The target was the CAP domain-containing protein from Lactiplantibacillus plantarum.

Target sequence: MQIENCIDSINSLRFDACLEDLVLDIPLCQMAKERNKENLDFYLENGNLDEHKINEVFPFYIRAPKEYKNTPIAEIEVLLIKNKNTLMKSLESNSKNRAVILNPLFSKIGISCLKFNDYIFFMIELS

Starting nanobody, numbered sequentially rather than by an antibody scheme: EVQLVESGGGVVQPGGSLRLSCVASRITSSLKIMAWYRQTPGNQRDWLATIFSNGNKHYADSVKGRFTVSRDNAKNTVYLQMNSLRPEDTALYYCRDFSNDYWGQGTLVTVSS

Predicted structure:
């Protein structure tokens, strides 16, 4: 339910940029779910989501679905504080993440949302 | 400087079990994120399992259900319980401390009849 609203909002941005809609992909959602759990545990341990250190503990492609063995996957991680920001506001204000969601080569999307205390962890996989 | 010593390797028949230990010494603080890897000749080290300070665990798909990582913080020790061993599990097994970025020297596991 909430994930569908996120995809619809991203696709609204893509429509405005004359891009095809991204289609929900269950294997990418499963990848996002597992990587979101790994990020949560890393955050609980270290108090941050340092990309270099996270990738040393959990290399990016460990959780990639077999269907995507030879297909590029882009990953976006977002940490929000409840009632302070939204996923779309965060995506649009970060130029790197905005460029990823507007990449015309991507057609599929998986999203995971994980709530912990006042935090919301989003993991997005695009291919 | 932290030292990590793996032990418990040996020769075992297919279907057998082994328990590996990784003992940390010369540490100035408690162990945090610890992991197990293995390596066969000519290949990169393969990640197997990670355990966090709070006991939460993550496993590679290839070993999920057969291997269990655990820790005993009082002994500064991390364990890898390996069950239902297969010949393809033959490798040099390493533990890793991400907090201090150290590796152990490895312990050899051979699965053959």
């Amino acid at each position: 339910m909430q994930i569908e609203n996120c995809i619809d909002s991203i696709n609204s941005l893509r429509f405005d940029a004359c891009l095809e809609d991204l289609v929900l992909d269950i294997p990418l959602c499963q990848m996002a779910k597992e990587r979101n759990k790994e990020n949560l545990d890393f955050y609980l341990e270290n108090g941050n989501l340092d990309e270099h250190k996270i990738n040393e503990v959990f290399p990016f492609y460990i959780r990639a679905p077999k269907e995507y063995k030879n297909t590029p996957i882009a990953e976006i991680e977002v940490l929000l504080i409840k009632n302070k920001n939204t996923l779309m506001k965060s995506l649009e204000s970060n130029s790197k993440n905005r460029a990823v969601i507007l990449n015309p080569l991507f057609s599929k999307i998986g999203i995971s949302c994980l709530k912990f205390n006042d935090y919301i962890f989003f993991m997005i996989e695009l291919s | 400087e932290v030292q990590l010593v793996e032990s418990g390797g040996g020769v075992v028949q297919p279907g057998g079990s082994l328990r590996l230990s990784c003992v940390a010494s010369r540490i100035t603080s408690s162990l945090k994120i610890m992991a197990w890897y293995r390596q066969t000749p000519g290949n990169q080290r393969d990640w197997l399992a990670t355990i966090f300070s709070n006991g939460n665990k993550h496993y590679a798909d290839s070993v999920k259900g057969r291997f269990t990582v655990s820790r005993d913080n009082a002994k500064n020790t991390v364990y890898l319980q390996m069950n239902s061993l297969r010949p393809e599990d033959t490798a040099l097994y390493y533990c890793r401390d991400f907090s201090n970025d150290y590796w152990g020297q490895g312990t050899l596991v051979t699965v053959s009849s």

All structures and binding effects described here were computed, not measured.

## Mutant 1: S53I

S53I, in CDR2, was computed to be highly unfavorable. Binder Ser53 had hydrogen-bonded through both backbone and side chain to Glu45, on a target helix, whereas the mutant could not be placed reliably on the target. Isoleucine probably put a bulky, nonpolar group where the carboxylate favored a hydroxyl.

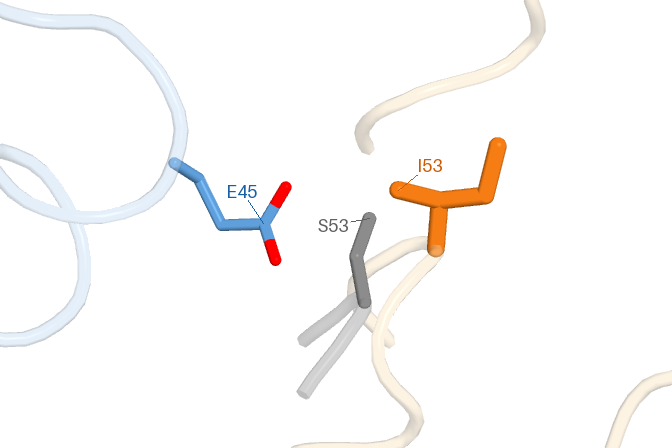
S53I near target Glu45, with the old side chain gray, the new one orange and target residues blue. Dashes in these pictures mark polar contacts in a single prediction; only those that persist from model to model count as bonds in the text.

## Mutant 2: I33Y and F52Y

Together, I33Y in CDR1 and F52Y in CDR2 underperformed badly in silico. Binder Ile33 had rested against target Glu45 and Val57, and binder Phe52 against target Asp41, Phe42, Glu45 and Phe58. No dependable binding mode remained. Both edits added bulk, so crowding was plausible, but their effects were not separated.

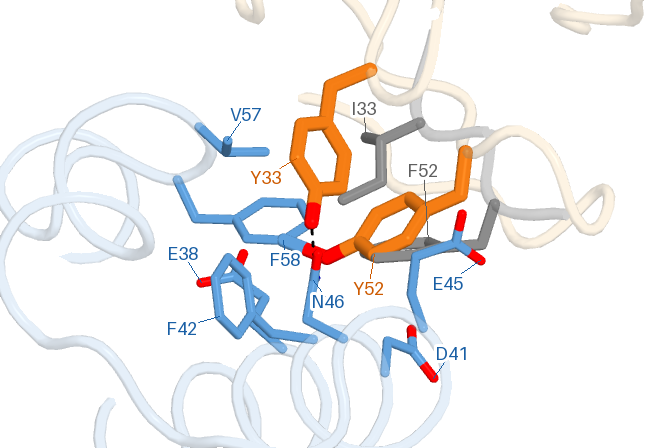
I33Y and F52Y among target Asp41, Phe42, Glu45, Val57 and Phe58.

## Mutant 3: N56D and R96G

The calculation strongly disfavored N56D in CDR2 combined with R96G in CDR3. Binder Asn56 had lain against target Asp41 and hydrogen-bonded to it, while binder Arg96 only grazed target Glu56. The mutant's placement was uncertain. Adding a negative charge and removing a positive one may both have suited this acidic surface poorly.

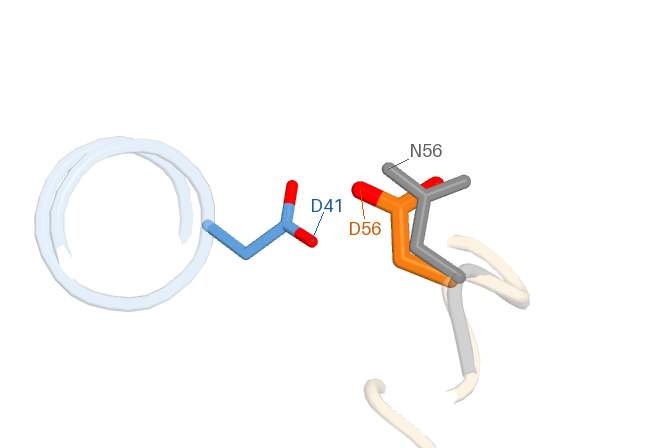
N56D near target Asp41, with the mutant laid onto the parent's pose.

## Mutant 4: I33T

With I33T, the modelled interaction got stronger. Binder Ile33 had simply leaned on target Glu45 and Val57, but Thr33 hydrogen-bonded to Glu45 through its backbone and side chain. Threonine keeps isoleucine's branched shape while offering a hydroxyl, which likely made it a better partner for the carboxylate. This mutant became the parent sequence.

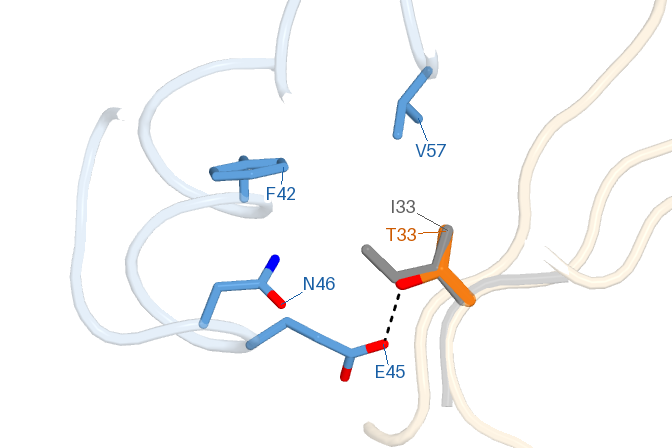
I33T beside target Phe42, Glu45, Asn46 and Val57.

## Mutant 5: F52N and Y59R

The CDR2 pair F52N and Y59R was computed to be very unfavorable. In the parent sequence, Phe52 covered target Asp41, Phe42, Glu45 and Phe58, and Tyr59 made a backbone hydrogen bond to target Arg63. No credible complex emerged. Losing the aromatic ring at 52, or bringing another positive charge near Arg63, could have been responsible.

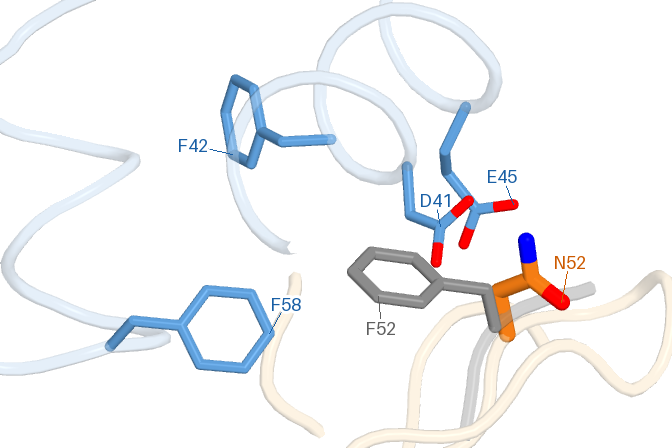
F52N near target Asp41, Phe42, Glu45 and Phe58, with the mutant laid onto the parent's pose.

## Mutant 6: S53K and H58Y

S53K with H58Y, both in CDR2, made the modelled interaction much weaker. Binder Ser53 had bonded to target Glu45, and binder His58 had sat against target Lys37, Glu38 and Phe58 while hydrogen-bonding to Asp41. The mutant lacked a trustworthy pose. Both replacements were larger and may have spoiled a close polar fit.

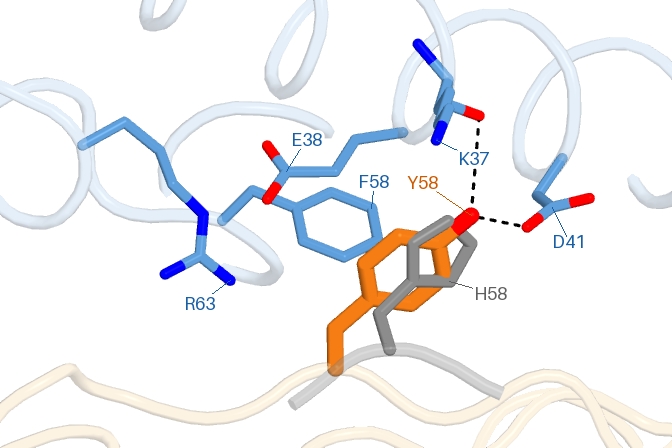
H58Y among target Lys37, Glu38, Asp41, Phe58 and Arg63.

## Mutant 7: T50L

T50L, in CDR2, underperformed by a wide margin in silico. Binder Thr50 had touched target Phe58, and Leu50 reached Val57 as well. Binder framework residue Trp47 gained a hydrogen bond to the Val57 backbone but lost contact with target Arg63, and binder His58 left target Lys37. These contacts did not clearly explain so large a drop, though leucine may have been too long for the space.

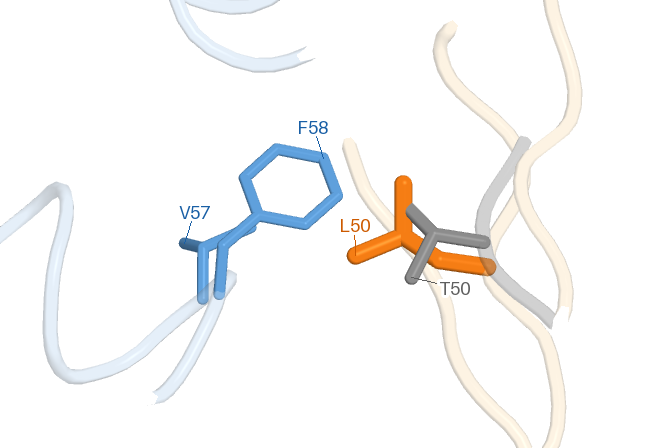
T50L beside target Val57 and Phe58.

## Mutant 8: H58N

H58N was heavily disfavored by the calculation. No reliable pose replaced the one in which binder His58 met target Lys37, Glu38, Asp41 and Phe58. Asparagine can donate a hydrogen bond, as histidine did to Asp41, so the result suggested that the ring's shape and reach also mattered.

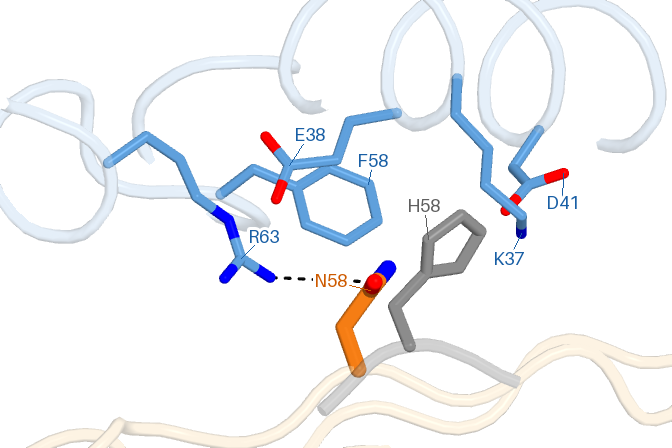
H58N among target Lys37, Glu38, Asp41, Phe58 and Arg63.

## Mutant 9: F52L

The modelled interaction weakened sharply with F52L. Binder Phe52 had spanned the target helix bearing Asp41, Phe42 and Glu45 and the loop residue Phe58, but the leucine mutant could not be docked convincingly. Hydrophobicity alone appeared insufficient at a site where a flat ring had met the target's phenylalanines.

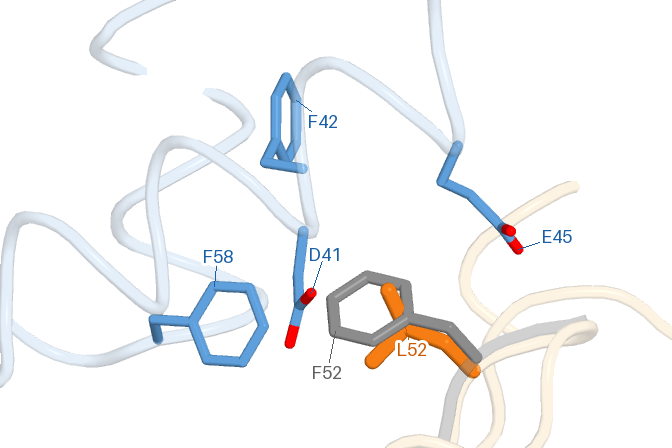
F52L among target Asp41, Phe42, Glu45 and Phe58.

## Mutant 10: H58Y and F98V

H58Y combined with F98V in CDR3 was computed to be strongly unfavorable. Binder Tyr58 kept the hydrogen bond to target Asp41 and contact with Glu38 and Phe58, and now lay against Asp41 but not Lys37. Binder Val98 retained target Val57 but lost Glu56, which Phe98 had reached. Binder Trp47 gave up target Arg63 for contact with Val57 and Pro59 and a hydrogen bond to the Val57 backbone, gains that evidently did not compensate.

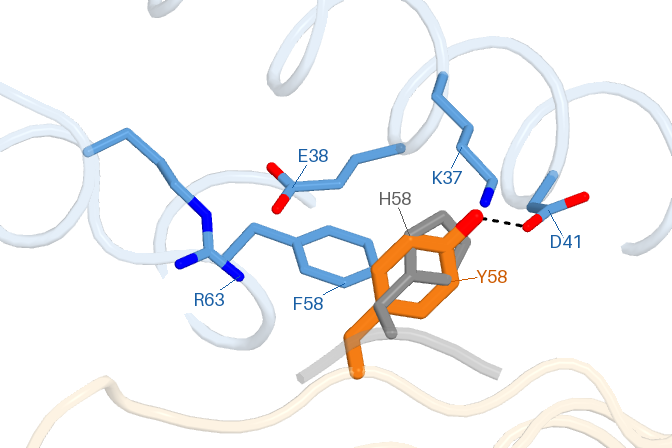
H58Y among target Lys37, Glu38, Asp41, Phe58 and Arg63.

## Mutant 11: R96E and F98V

The CDR3 edits R96E and F98V underperformed severely in silico. In the parent sequence, Arg96 formed a salt bridge with target Glu56, and Phe98 rested on Glu56 and Val57. The mutant's binding mode was unresolved. Charge reversal probably turned attraction to Glu56 into repulsion, although the loss of the ring could also have contributed.

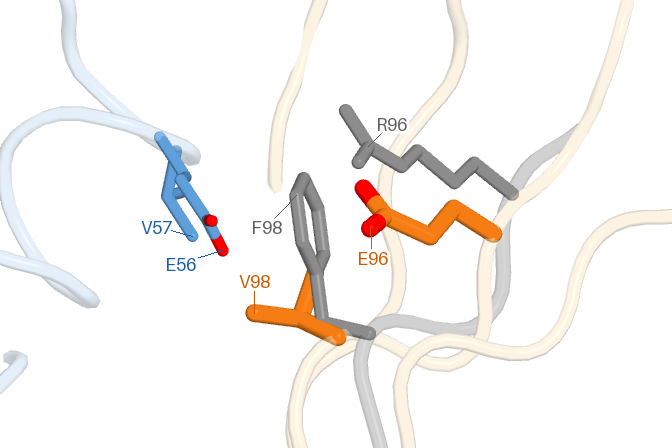
R96E and F98V near target Glu56 and Val57.

## Mutant 12: F98V

F98V alone was disfavored by the calculation. Binder Val98 still met target Val57 but fell short of Glu56, and binder Trp47 lost contact with target Arg63. The smaller side chain apparently covered too little of this patch. The penalty was milder than in mutants 10 and 11, implying that H58Y and R96E had each added a cost.

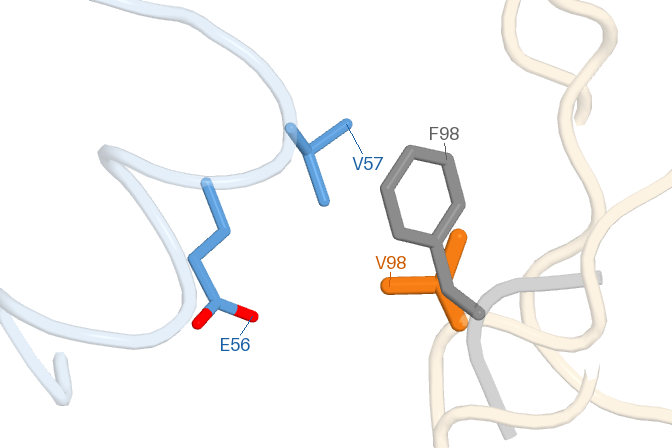
F98V beside target Glu56 and Val57.

## Mutant 13: F52I and H58G

F52I and H58G together left the modelled interaction far weaker. The nanobody shifted: its Ile52 kept only target Phe58, and its Gly58 merely brushed target Phe58 and Ile62. Binder Asn56 lost its hydrogen bond to target Asp41, and binder Trp47 exchanged target Phe58 and Arg63 for Pro59. Binder Lys32 and Thr50 gained hydrogen bonds to the backbones of target Glu45 and Val57, respectively, which seemed poor substitutes for the missing rings.

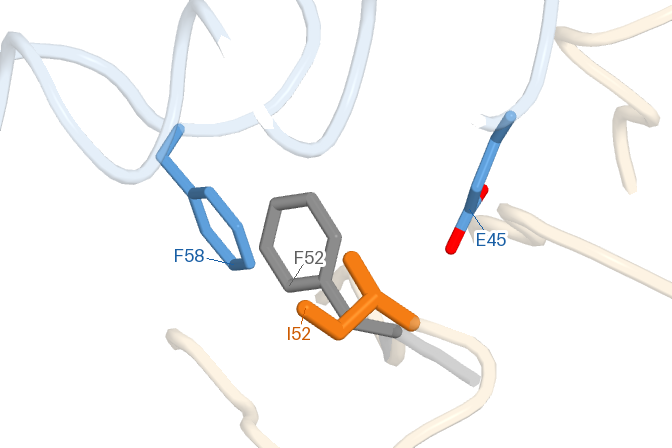
F52I near target Glu45 and Phe58, with the old binder laid onto the new pose.

## Mutant 14: N56R and H58Y

N56R paired with H58Y was computed to be highly unfavorable. Binder Asn56 and His58 had both hydrogen-bonded to target Asp41, and the mutant yielded no well-defined complex. Arginine could in principle pair with aspartate, but larger residues on both sides of Asp41 may not have fitted.

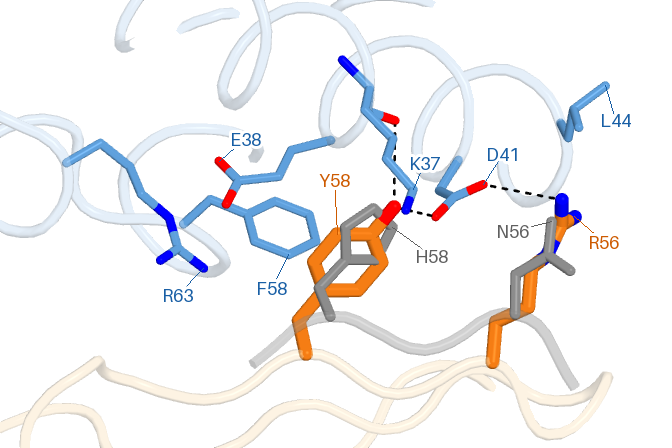
N56R and H58Y near target Lys37, Glu38, Asp41, Leu44, Phe58 and Arg63.

## Mutant 15: F52Y

The calculation strongly disfavored F52Y on its own. The only addition was a hydroxyl, yet the mutant could not be positioned with confidence. The space around binder Phe52, lined by target Asp41, Phe42, Glu45 and Phe58, probably had no room for a polar tip. Together with F52L, this indicated a specific preference for phenylalanine.

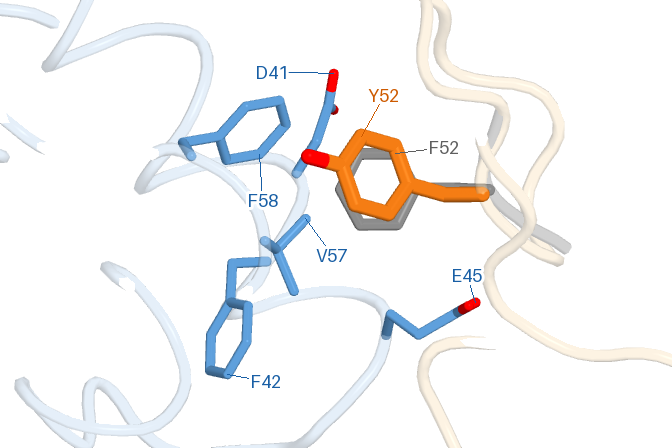
F52Y near target Asp41, Phe42, Glu45, Val57 and Phe58, with the mutant laid onto the parent's pose.

## Mutant 16: H58Y

By itself, H58Y greatly underperformed in silico. No dependable pose was obtained, although binder Tyr58 had reproduced most of histidine's contacts in mutant 10. With asparagine also disfavored, the site beside target Asp41 and Phe58 seemed to prefer a compact polar ring. This edit alone could have accounted for the outcomes of mutants 6 and 14.

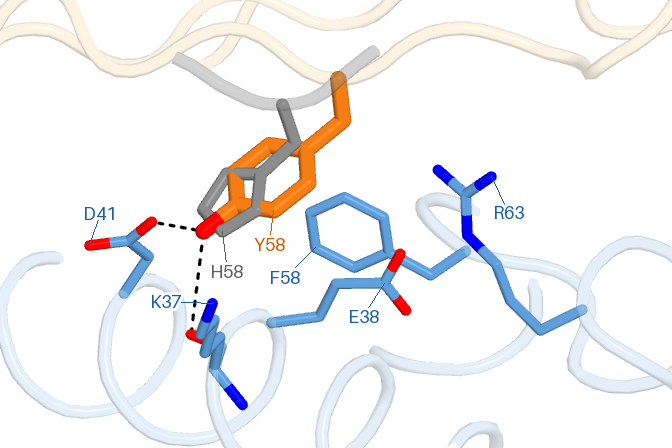
H58Y among target Lys37, Glu38, Asp41, Phe58 and Arg63.

## Mutant 17: T33L

T33L made the modelled interaction much weaker. Binder Leu33 preserved the backbone hydrogen bond to target Glu45 and touched Val57, but lacked threonine's side-chain bond to Glu45. As with the original isoleucine, nonpolar contact appeared to be worth less here than a hydroxyl facing the acid.

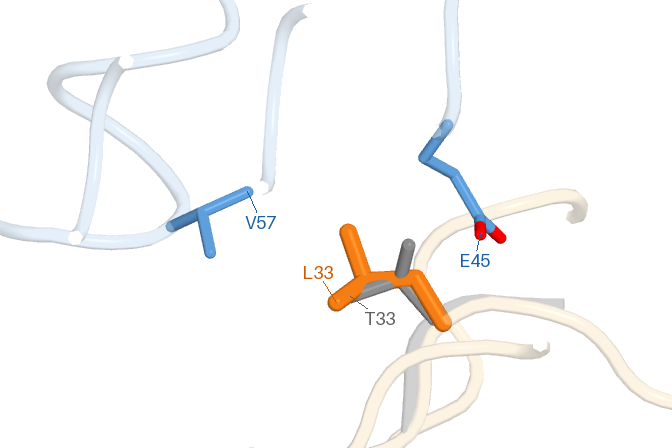
T33L beside target Glu45 and Val57.

## Mutant 18: T50V and F98Y

T50V together with F98Y was computed to be favorable. Binder Val50 lay against target Phe58, as threonine had, but with a wholly nonpolar side chain of similar size. Binder Tyr98 kept the ring contacts with target Glu56 and Val57 and added a hydrogen bond to the Val57 backbone. Binder Trp47 also bonded to that backbone and traded target Arg63 for Pro59, though the same changes had appeared in disfavored mutant 10. Either edit could have produced the gain, and both were carried into the new parent sequence.

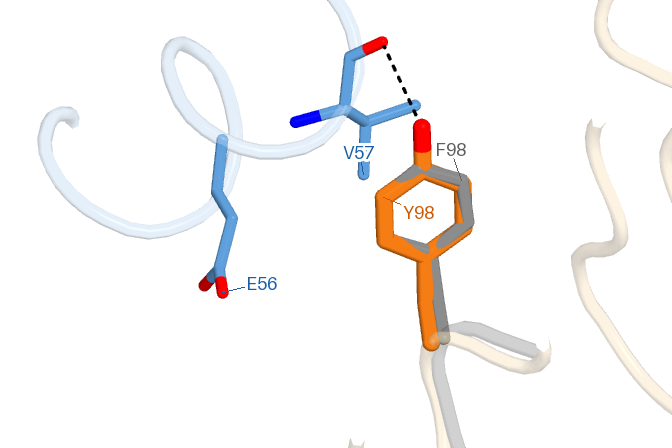
F98Y beside target Glu56 and Val57.

## Mutant 19: S53K

S53K underperformed the updated parent sequence in silico. Binder Lys53 retained the backbone hydrogen bond to target Glu45 but lost the side-chain one, and no salt bridge replaced it. A short, well-placed hydroxyl seemed more useful than a long, flexible side chain of complementary charge.

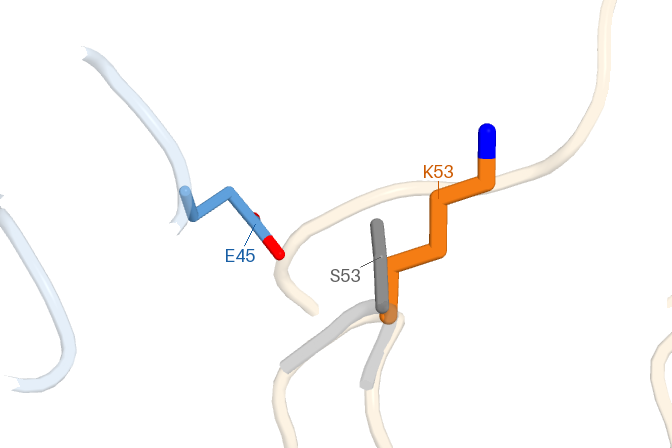
S53K beside target Glu45.

## Final design and target preferences

The best design was mutant 18, carrying I33T, T50V and F98Y. It far outperformed the starting nanobody in silico, and its interface was predicted with confidence.

Final sequence: EVQLVESGGGVVQPGGSLRLSCVASRITSSLKTMAWYRQTPGNQRDWLAVIFSNGNKHYADSVKGRFTVSRDNAKNTVYLQMNSLRPEDTALYYCRDYSNDYWGQGTLVTVSS

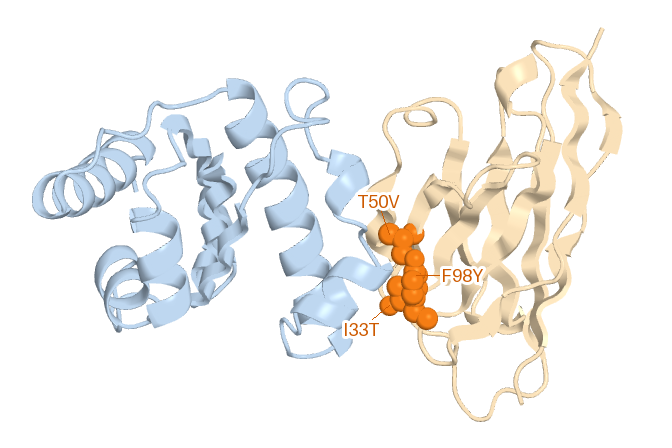
The final complex, with the target pale blue, the binder pale orange and side chains that differ from the start as orange spheres.

The predictions favored small hydrogen-bonding side chains facing the target's acidic helix: binder Thr33 and Ser53 at Glu45, and binder Asn56 and His58 at Asp41, although Asn56 was never edited alone. Around target Phe58, they favored a closely fitted set of binder Trp47, Val50 and Phe52. At target Glu56 and Val57, they favored an aromatic residue at binder position 98, with tyrosine able to bond to the backbone, and the positive charge of binder Arg96. Binder Asp61 formed a salt bridge with target Arg63, but was not varied.

The predictions argued against hydrophobic residues at binder positions 33 and 53, lysine at 53, leucine at 50, valine at 98 and every tested replacement of Phe52 or His58. Mutants that added acids opposite target Asp41 or Glu56 were also disfavored, though each carried a second edit. Overall, the calculations favored keeping the CDR2 rings intact and making conservative edits that matched the size and polarity of each site.